Student: The target is ADP-ribosyl cyclase/cyclic ADP-ribose hydrolase from the 50 kb inversion clade, possibly a single domain of it.

Target sequence: MASNKRSSSSHAENFDVFVSFRGADTRNGFTNHLFAALQRKGVVAFKDDQTIEKGDFLEPELLYAIEGSQVFIVVFSKDYASSTWCMKELTKIVEWVEETGRSLLPIFYDVTPSEVRKQTGEFAKAFDEHEERFKDDLKMVKKWRAALKTCSDRCGWDVQNK

Starting binder, our first reference: DDEEDEEIIEEIEAEIEELAKELESKGDKKLYYLAMALYIAAIILHVKQKYQEKNDPDASEGKKKHRRKVRKKGIKYLRREIKRLKKAIKKL

Predicted structure:
């Protein structure tokens, strides 16, 4: 695996699955096991793992990875919605899935579908902060709330909206 | 129980893998990606079960019961979707 340092390298690459997750909540645990299982089964996965060098991570590269992926996994965890990166990424994923009809698989990691759908508990706290921080762009925050609801309404296993 | 559920999930994984190979050889892109999504969903269910069993063995009885209930719903969903996939393949 000579190219593992840049798993999100070229827009010419196609992925079986795109995985969105909050690294701080799930790194070195659940997501490691998930990626190992995917690799063992021959599933080519894009891992958007906070490899953040500001100025070095290009918006086009993320969009290419989303457009080049056939199945989307979103790992919801207690601090997922507090990450503005995760929320921007999720919004783009949901928009693409709705446009193309591709599959979206939410995973509820120690959170319930209801907490995500209704933005309660830790999700409520995250959005209180977003609405204050981004009071000049509440339309964006409203899109984030809508993306969470849309993704959580898929009940994880509604892979095909026939 | 947990061991029975894991065996069922492994059978589901194998069944979907066989269907995906059939669809890949037939060149049906849409059904192939549906099979891939179901395969990934089964892998997720499997990993989630194994992770919870290994890393939270002292969970309360209520928490363990909830986890089994959610897992069984996932298994039921996958079986239903596999049945639909098989019907779609017959129409090829």
């Amino acid at each position: 695996m000579a190219s593992n340092k840049r798993s999100s390298s070229s827009h010419a690459e196609n992925f079986d699955v795109f995985v969105s997750f909050r690294g701080a909540d799930t790194r070195n645990g659940f997501t490691n096991h998930l990626f190992a299982a995917l690799q063992r089964k021959g599933v080519v996965a894009f891992k958007d793992d906070q490899t953040i060098e500001k100025g070095d991570f290009l918006e086009p590269e993320l969009l290419y990875a989303i457009e080049g992926s056939q199945v989307f996994i979103v790992v919801f965890s207690k601090d997922y919605a507090s990450s503005t990166w995760c929320m921007k990424e999720l919004t783009k994923i949901v928009e693409w899935v709705e446009e193309t009809g591709r599959s979206l698989l939410p995973i509820f990691y120690d959170v319930t579908p209801s907490e995500v759908r209704k933005q309660t508990g830790e999700f409520a706290k995250a959005f209180d902060e977003h609405e204050e921080r981004f009071k000049d762009d509440l339309k964006m925050v409203k899109k984030w709330r809508a993306a969470l609801k849309t993704c959580s309404d898929r009940c994880g296993w509604d892979v095909q909206n026939k | 129980d947990d061991e029975e559920d894991e065996e069922i999930i492994e059978e589901i994984e194998a069944e979907i893998e066989e269907l995906a190979k059939e669809l890949e050889s037939k060149g049906d892109k849409k059904l192939y990606y549906l099979a891939m999504a179901l395969y990934i969903a089964a892998i997720i269910l499997h990993v989630k079960q194994k992770y919870q069993e290994k890393n939270d063995p002292d969970a309360s009885e209520g928490k363990k019961k909830h986890r089994r209930k959610v897992r069984k719903k996932g298994i039921k969903y996958l079986r239903r979707e596999i049945k639909r996939l098989k019907k779609a393949i017959k129409k090829l």

Tutor: Every structure and outcome here is a model's prediction, not an experimental measurement.

Student: Binder Val47, in the second helix, rests against target Phe30, His33 and Leu34. What would you expect Val47Trp to do to binding?

Tutor: Probably weaken it greatly. The model finds no convincing way to dock this design. A site that suits little valine likely has no room for tryptophan's fused rings.

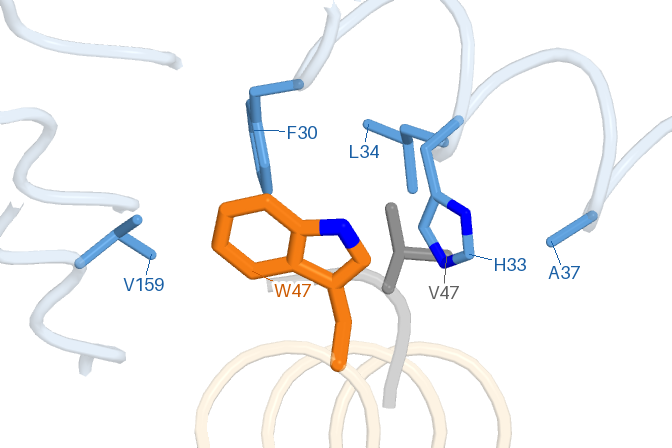
Val47Trp, with the old side chain gray, the new one orange, and target residues including Phe30, His33 and Leu34 blue. Dashes in these pictures mark polar contacts in a single prediction; the text counts only contacts that most of the models share.

Student: Binder Tyr33 lies against target Gln70. Would skipping Tyr33Thr mean missing a better binder?

Tutor: No, predicted binding declines. Threonine keeps no lasting contact with the target, presumably being too short to replace the ring.

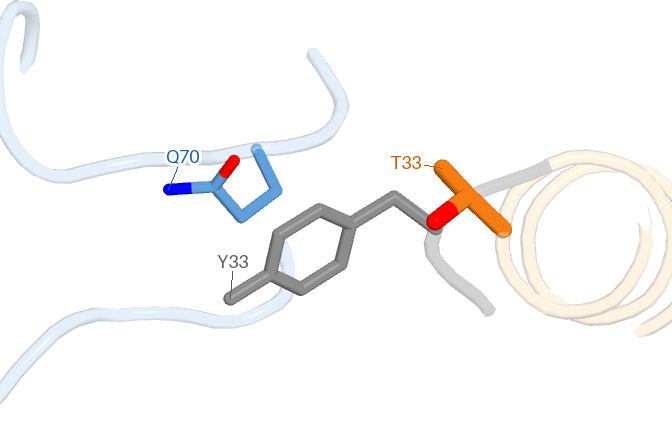
Tyr33Thr beside target Gln70.

Student: Binder Tyr51 touches target Gly29, Phe30, His33 and Tyr109, and hydrogen-bonds to that tyrosine. Does Tyr51His sacrifice binding strength?

Tutor: Yes, in the prediction. Histidine still meets Phe30 and Tyr109, but the other contacts and the hydrogen bond go. Its smaller ring apparently cannot span this patch.

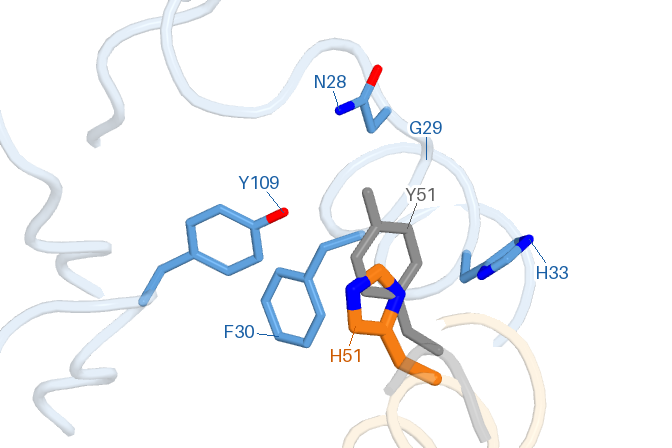
Tyr51His with target Asn28, Gly29, Phe30, His33 and Tyr109.

Student: Binder Ile44 nestles against target Ile73, Leu105, Ile107 and Trp157. Judge Ile44Met: does binding drop?

Tutor: Yes, modelled binding drops. Methionine touches the same residues, so the contacts don't explain it. Perhaps a flexible chain costs more to hold in place than branched isoleucine.

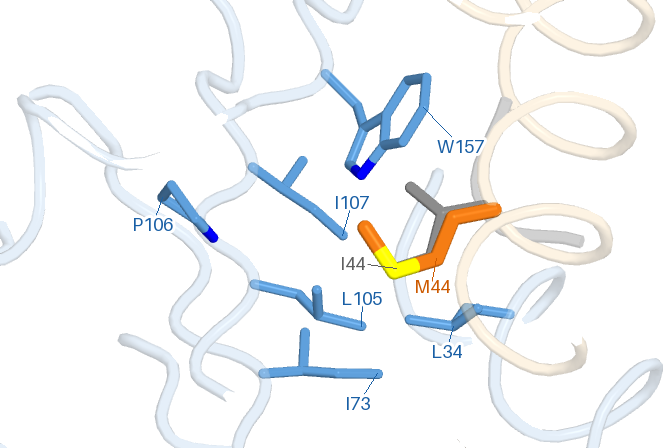
Ile44Met among target residues including Ile73, Leu105, Ile107 and Trp157.

Student: Binder Ala37 only grazes target Val71, Ser103 and Leu105. Good or bad for binding: Ala37Lys?

Tutor: Good, by prediction, and this design becomes the reference. The pose shifts, lysine settles against Ser103 and Leu105, and binder Tyr77 picks up target Gly156. Lysine's long hydrocarbon stem probably covers strand surface that alanine leaves open.

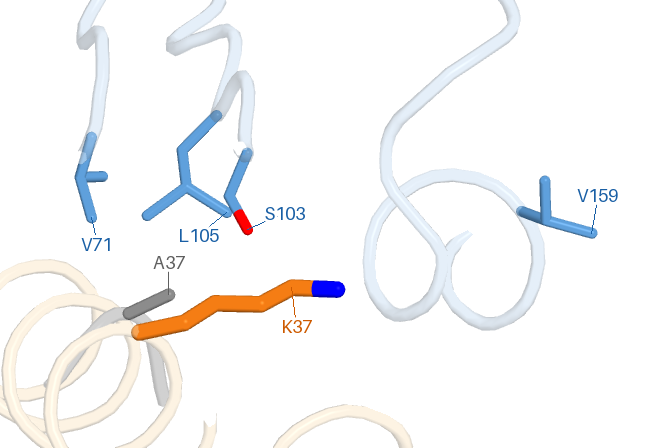
Ala37Lys with target Val71, Ser103, Leu105 and Val159.

Student: With that lysine lying on target Ser103 and Leu105, what verdict would you give Lys37Arg?

Tutor: Unfavourable; computed binding goes down. Arginine keeps Ser103 but loses Leu105, and binder Tyr77 leaves target Gly156. Positive charge alone seems insufficient, and arginine's broad tip may fit less well.

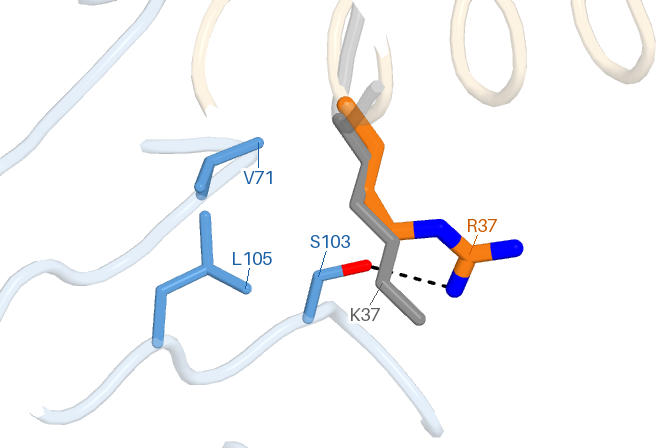
Lys37Arg with target Val71, Ser103 and Leu105.

Student: Back to binder Tyr33, on target Gln70. What do you expect from Tyr33Phe?

Tutor: Probably stronger binding, so this is the new reference. Phenylalanine stays on Gln70. Taken with the threonine result, that suggests the ring is the useful part, though the contacts don't show why shedding the hydroxyl helps.

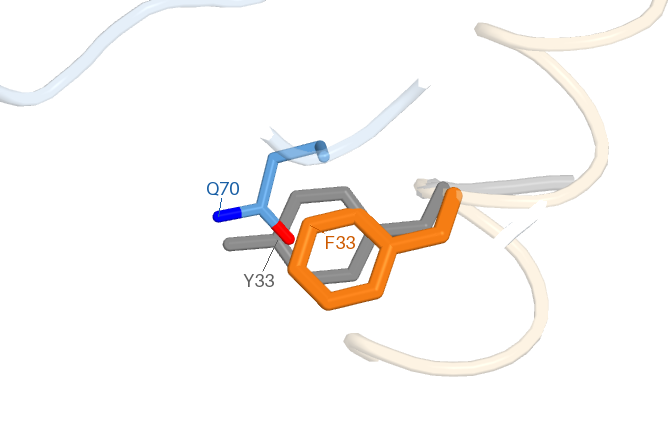
Tyr33Phe beside target Gln70.

Student: Binder Ile40 sits among target Val17, Val43, Val71, Ile73 and Leu105. If I leave out Ile40Leu, do I miss a better binder?

Tutor: No, predicted binding falls sharply. Leucine retains only Val17 and Val71, and binder Ile43 loses target Ala37. Leucine matches isoleucine in size but branches farther from the backbone, so this hydrophobic pocket appears to select for shape.

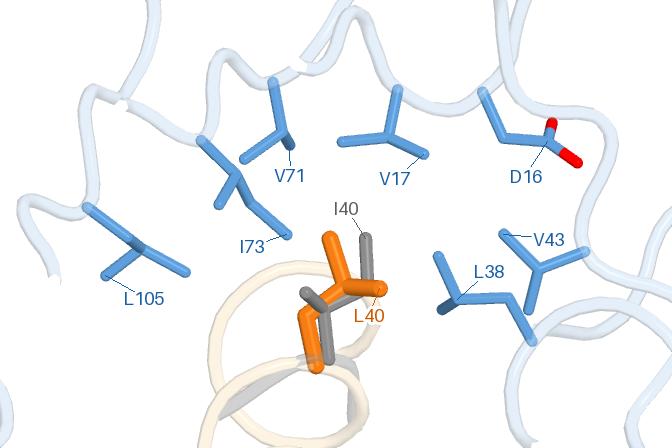
Ile40Leu with target residues including Val17, Val43, Val71, Ile73 and Leu105.

Student: In that same pocket, does Ile40Met give up binding strength?

Tutor: Yes, the model has it weaker, though less drastically. Methionine touches just Val43 and Val71, and binder Ile43 again loses target Ala37. Flexibility may soften the mismatch, but neither replacement reaches Ile73 or Leu105.

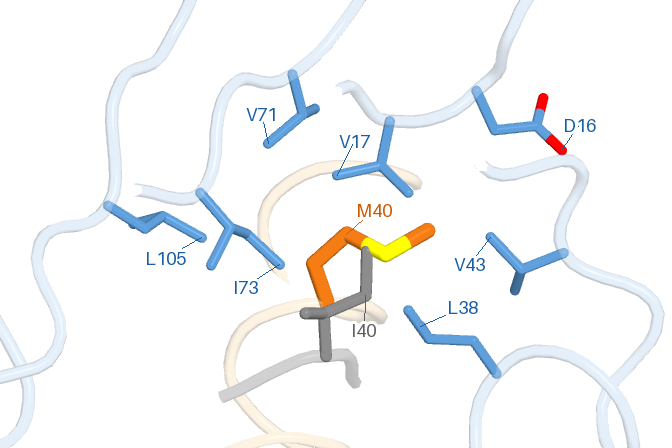
Ile40Met with target residues including Val17, Val43, Val71, Ile73 and Leu105.

Student: Binder Met36 leans on target Asp16. How do you judge Met36Tyr: does binding fall?

Tutor: Yes, steeply in the prediction. Tyrosine keeps Asp16 and adds target Met1 and Val71, while binder Glu17 hydrogen-bonds to Met1's backbone. However, binder Tyr39 loses target Val43, and binder Ile40 loses Val71. The bulky ring seems to win contacts at its neighbours' expense.

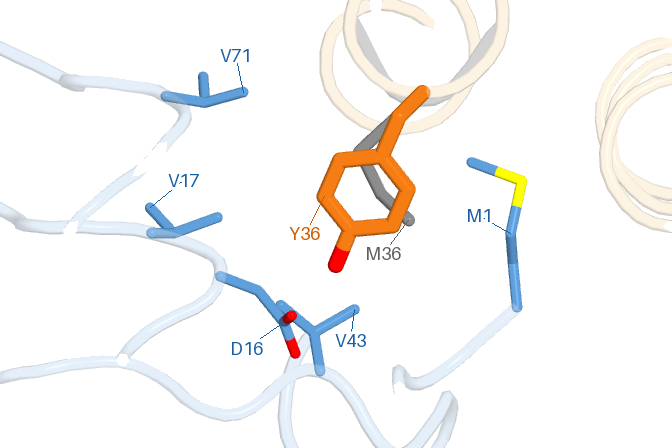
Met36Tyr with target Met1, Asp16, Val17, Val43 and Val71.

Student: Binder Ile43 meets Ala37, Leu38 and Lys41 on a target helix. Is Ile43Asp good or bad for binding?

Tutor: Very bad, as modelled; no reliable bound arrangement emerges. Despite the nearby lysine, aspartate would likely bury a charge against nonpolar surface and give up isoleucine's packing.

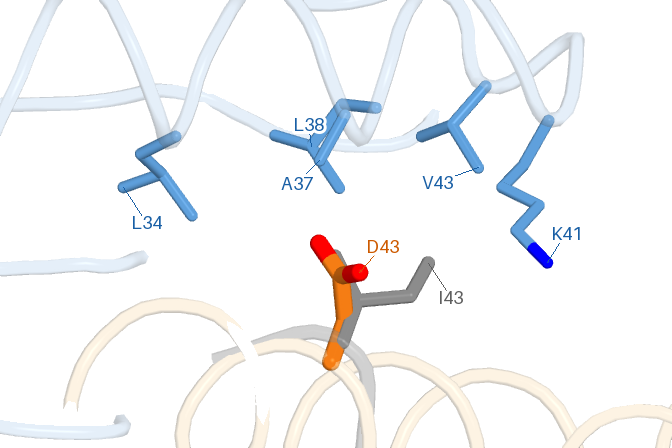
Ile43Asp with target Leu34, Ala37, Leu38, Lys41 and Val43.

Student: In the current reference, binder Lys37 touches target Ser103, Leu105 and Trp157. Your verdict on Lys37Glu?

Tutor: Strongly unfavourable; predicted binding plunges. The binder adopts a different pose, with glutamate against the target's own Ala37. A shorter, negatively charged side chain may be poorly tolerated beside Leu105 and Trp157.

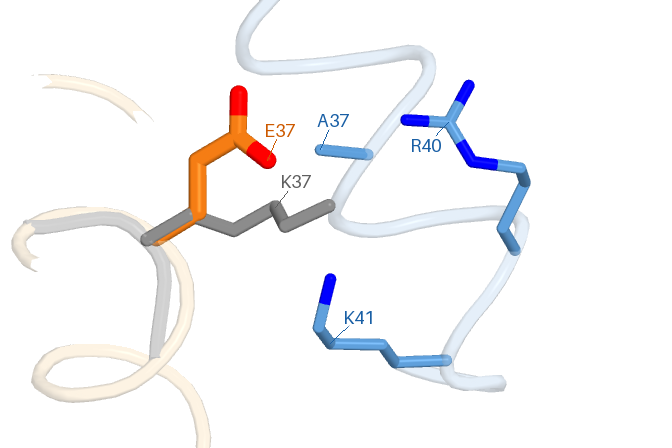
Lys37Glu with target Ala37, Arg40 and Lys41, the old binder laid onto the new pose.

Student: Returning to binder Met36, against target Asp16, what should Met36Leu do?

Tutor: Probably strengthen binding, and it becomes the reference. Leucine holds Asp16 and adds Val71. Tyrosine reaches Val71 too, so the likely advantage is that compact leucine gets there without displacing its neighbours.

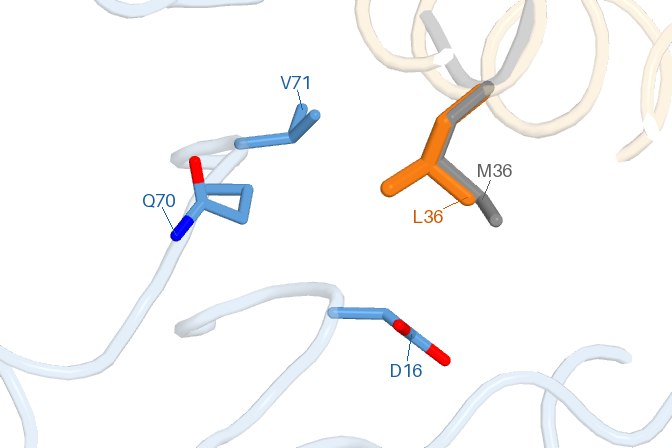
Met36Leu with target Asp16, Gln70 and Val71.

Student: Binder Gln52 makes no persistent contact with the target. Would passing over Gln52Asn cost me a better binder?

Tutor: No, it is predicted to bind about the same, so glutamine stays. Asparagine is no more engaged, which presumably leaves little to gain or lose.

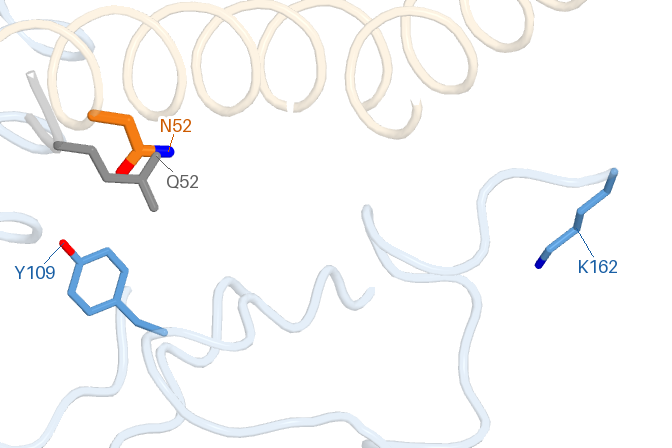
Gln52Asn with target Tyr109 and Lys162.

Student: Binder Leu45 touches target Trp157 in the starting design, but has no stable contact in the reference. Does Leu45Gln sacrifice strength?

Tutor: No, computed strength is roughly preserved, and the reference stands. Glutamine hydrogen-bonds to Trp157, and binder Ile44 regains its contact with that residue. The new bond may merely replace one with water.

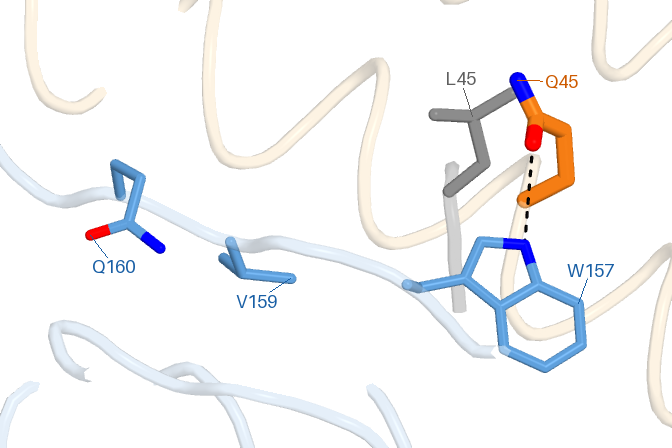
Leu45Gln with target Trp157, Val159 and Gln160.

Student: Which design is best overall?

Tutor: The one carrying Ala37Lys, Tyr33Phe and Met36Leu. It is predicted to bind far better than the start, with a confidently modelled interface.

Final sequence: DDEEDEEIIEEIEAEIEELAKELESKGDKKLYFLALKLYIAAIILHVKQKYQEKNDPDASEGKKKHRRKVRKKGIKYLRREIKRLKKAIKKL

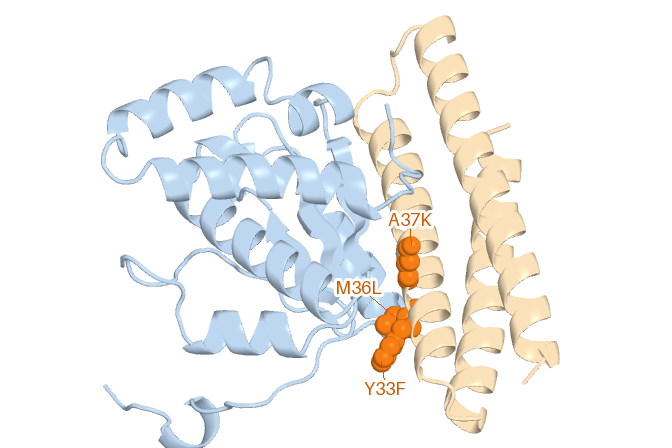
The final complex, with the target pale blue, the binder pale orange and the changed side chains as orange spheres.

Student: So what does this target want from a binder?

Tutor: The predictions favour a helix laying closely fitted hydrophobic side chains across the target's strands and adjoining helix. At the centre, they prefer binder Ile40 and Ile44 on the strands, and Ile43 and a small Val47 against the helix.

Around that core, they favour phenylalanine at binder position 33 for target Gln70, leucine at 36 for Asp16 and Val71, lysine at 37 for Ser103 and Leu105, and tyrosine at 51 for the patch around Phe30 and Tyr109. Binder Glu13's salt bridge to target Lys41 persists, as does the packing of binder Tyr39, Ala41 and Tyr77, but no edit tests them. Positions 45 and 52 tolerate the polar replacements tried.

The predictions argue against bulky rings at binder positions 36 and 47, acids at 37 and 43, arginine at 37, and smaller residues such as threonine at 33 or histidine at 51. They also discourage treating hydrophobic residues as interchangeable at 40 and 44, where isoleucine beats every substitute tried.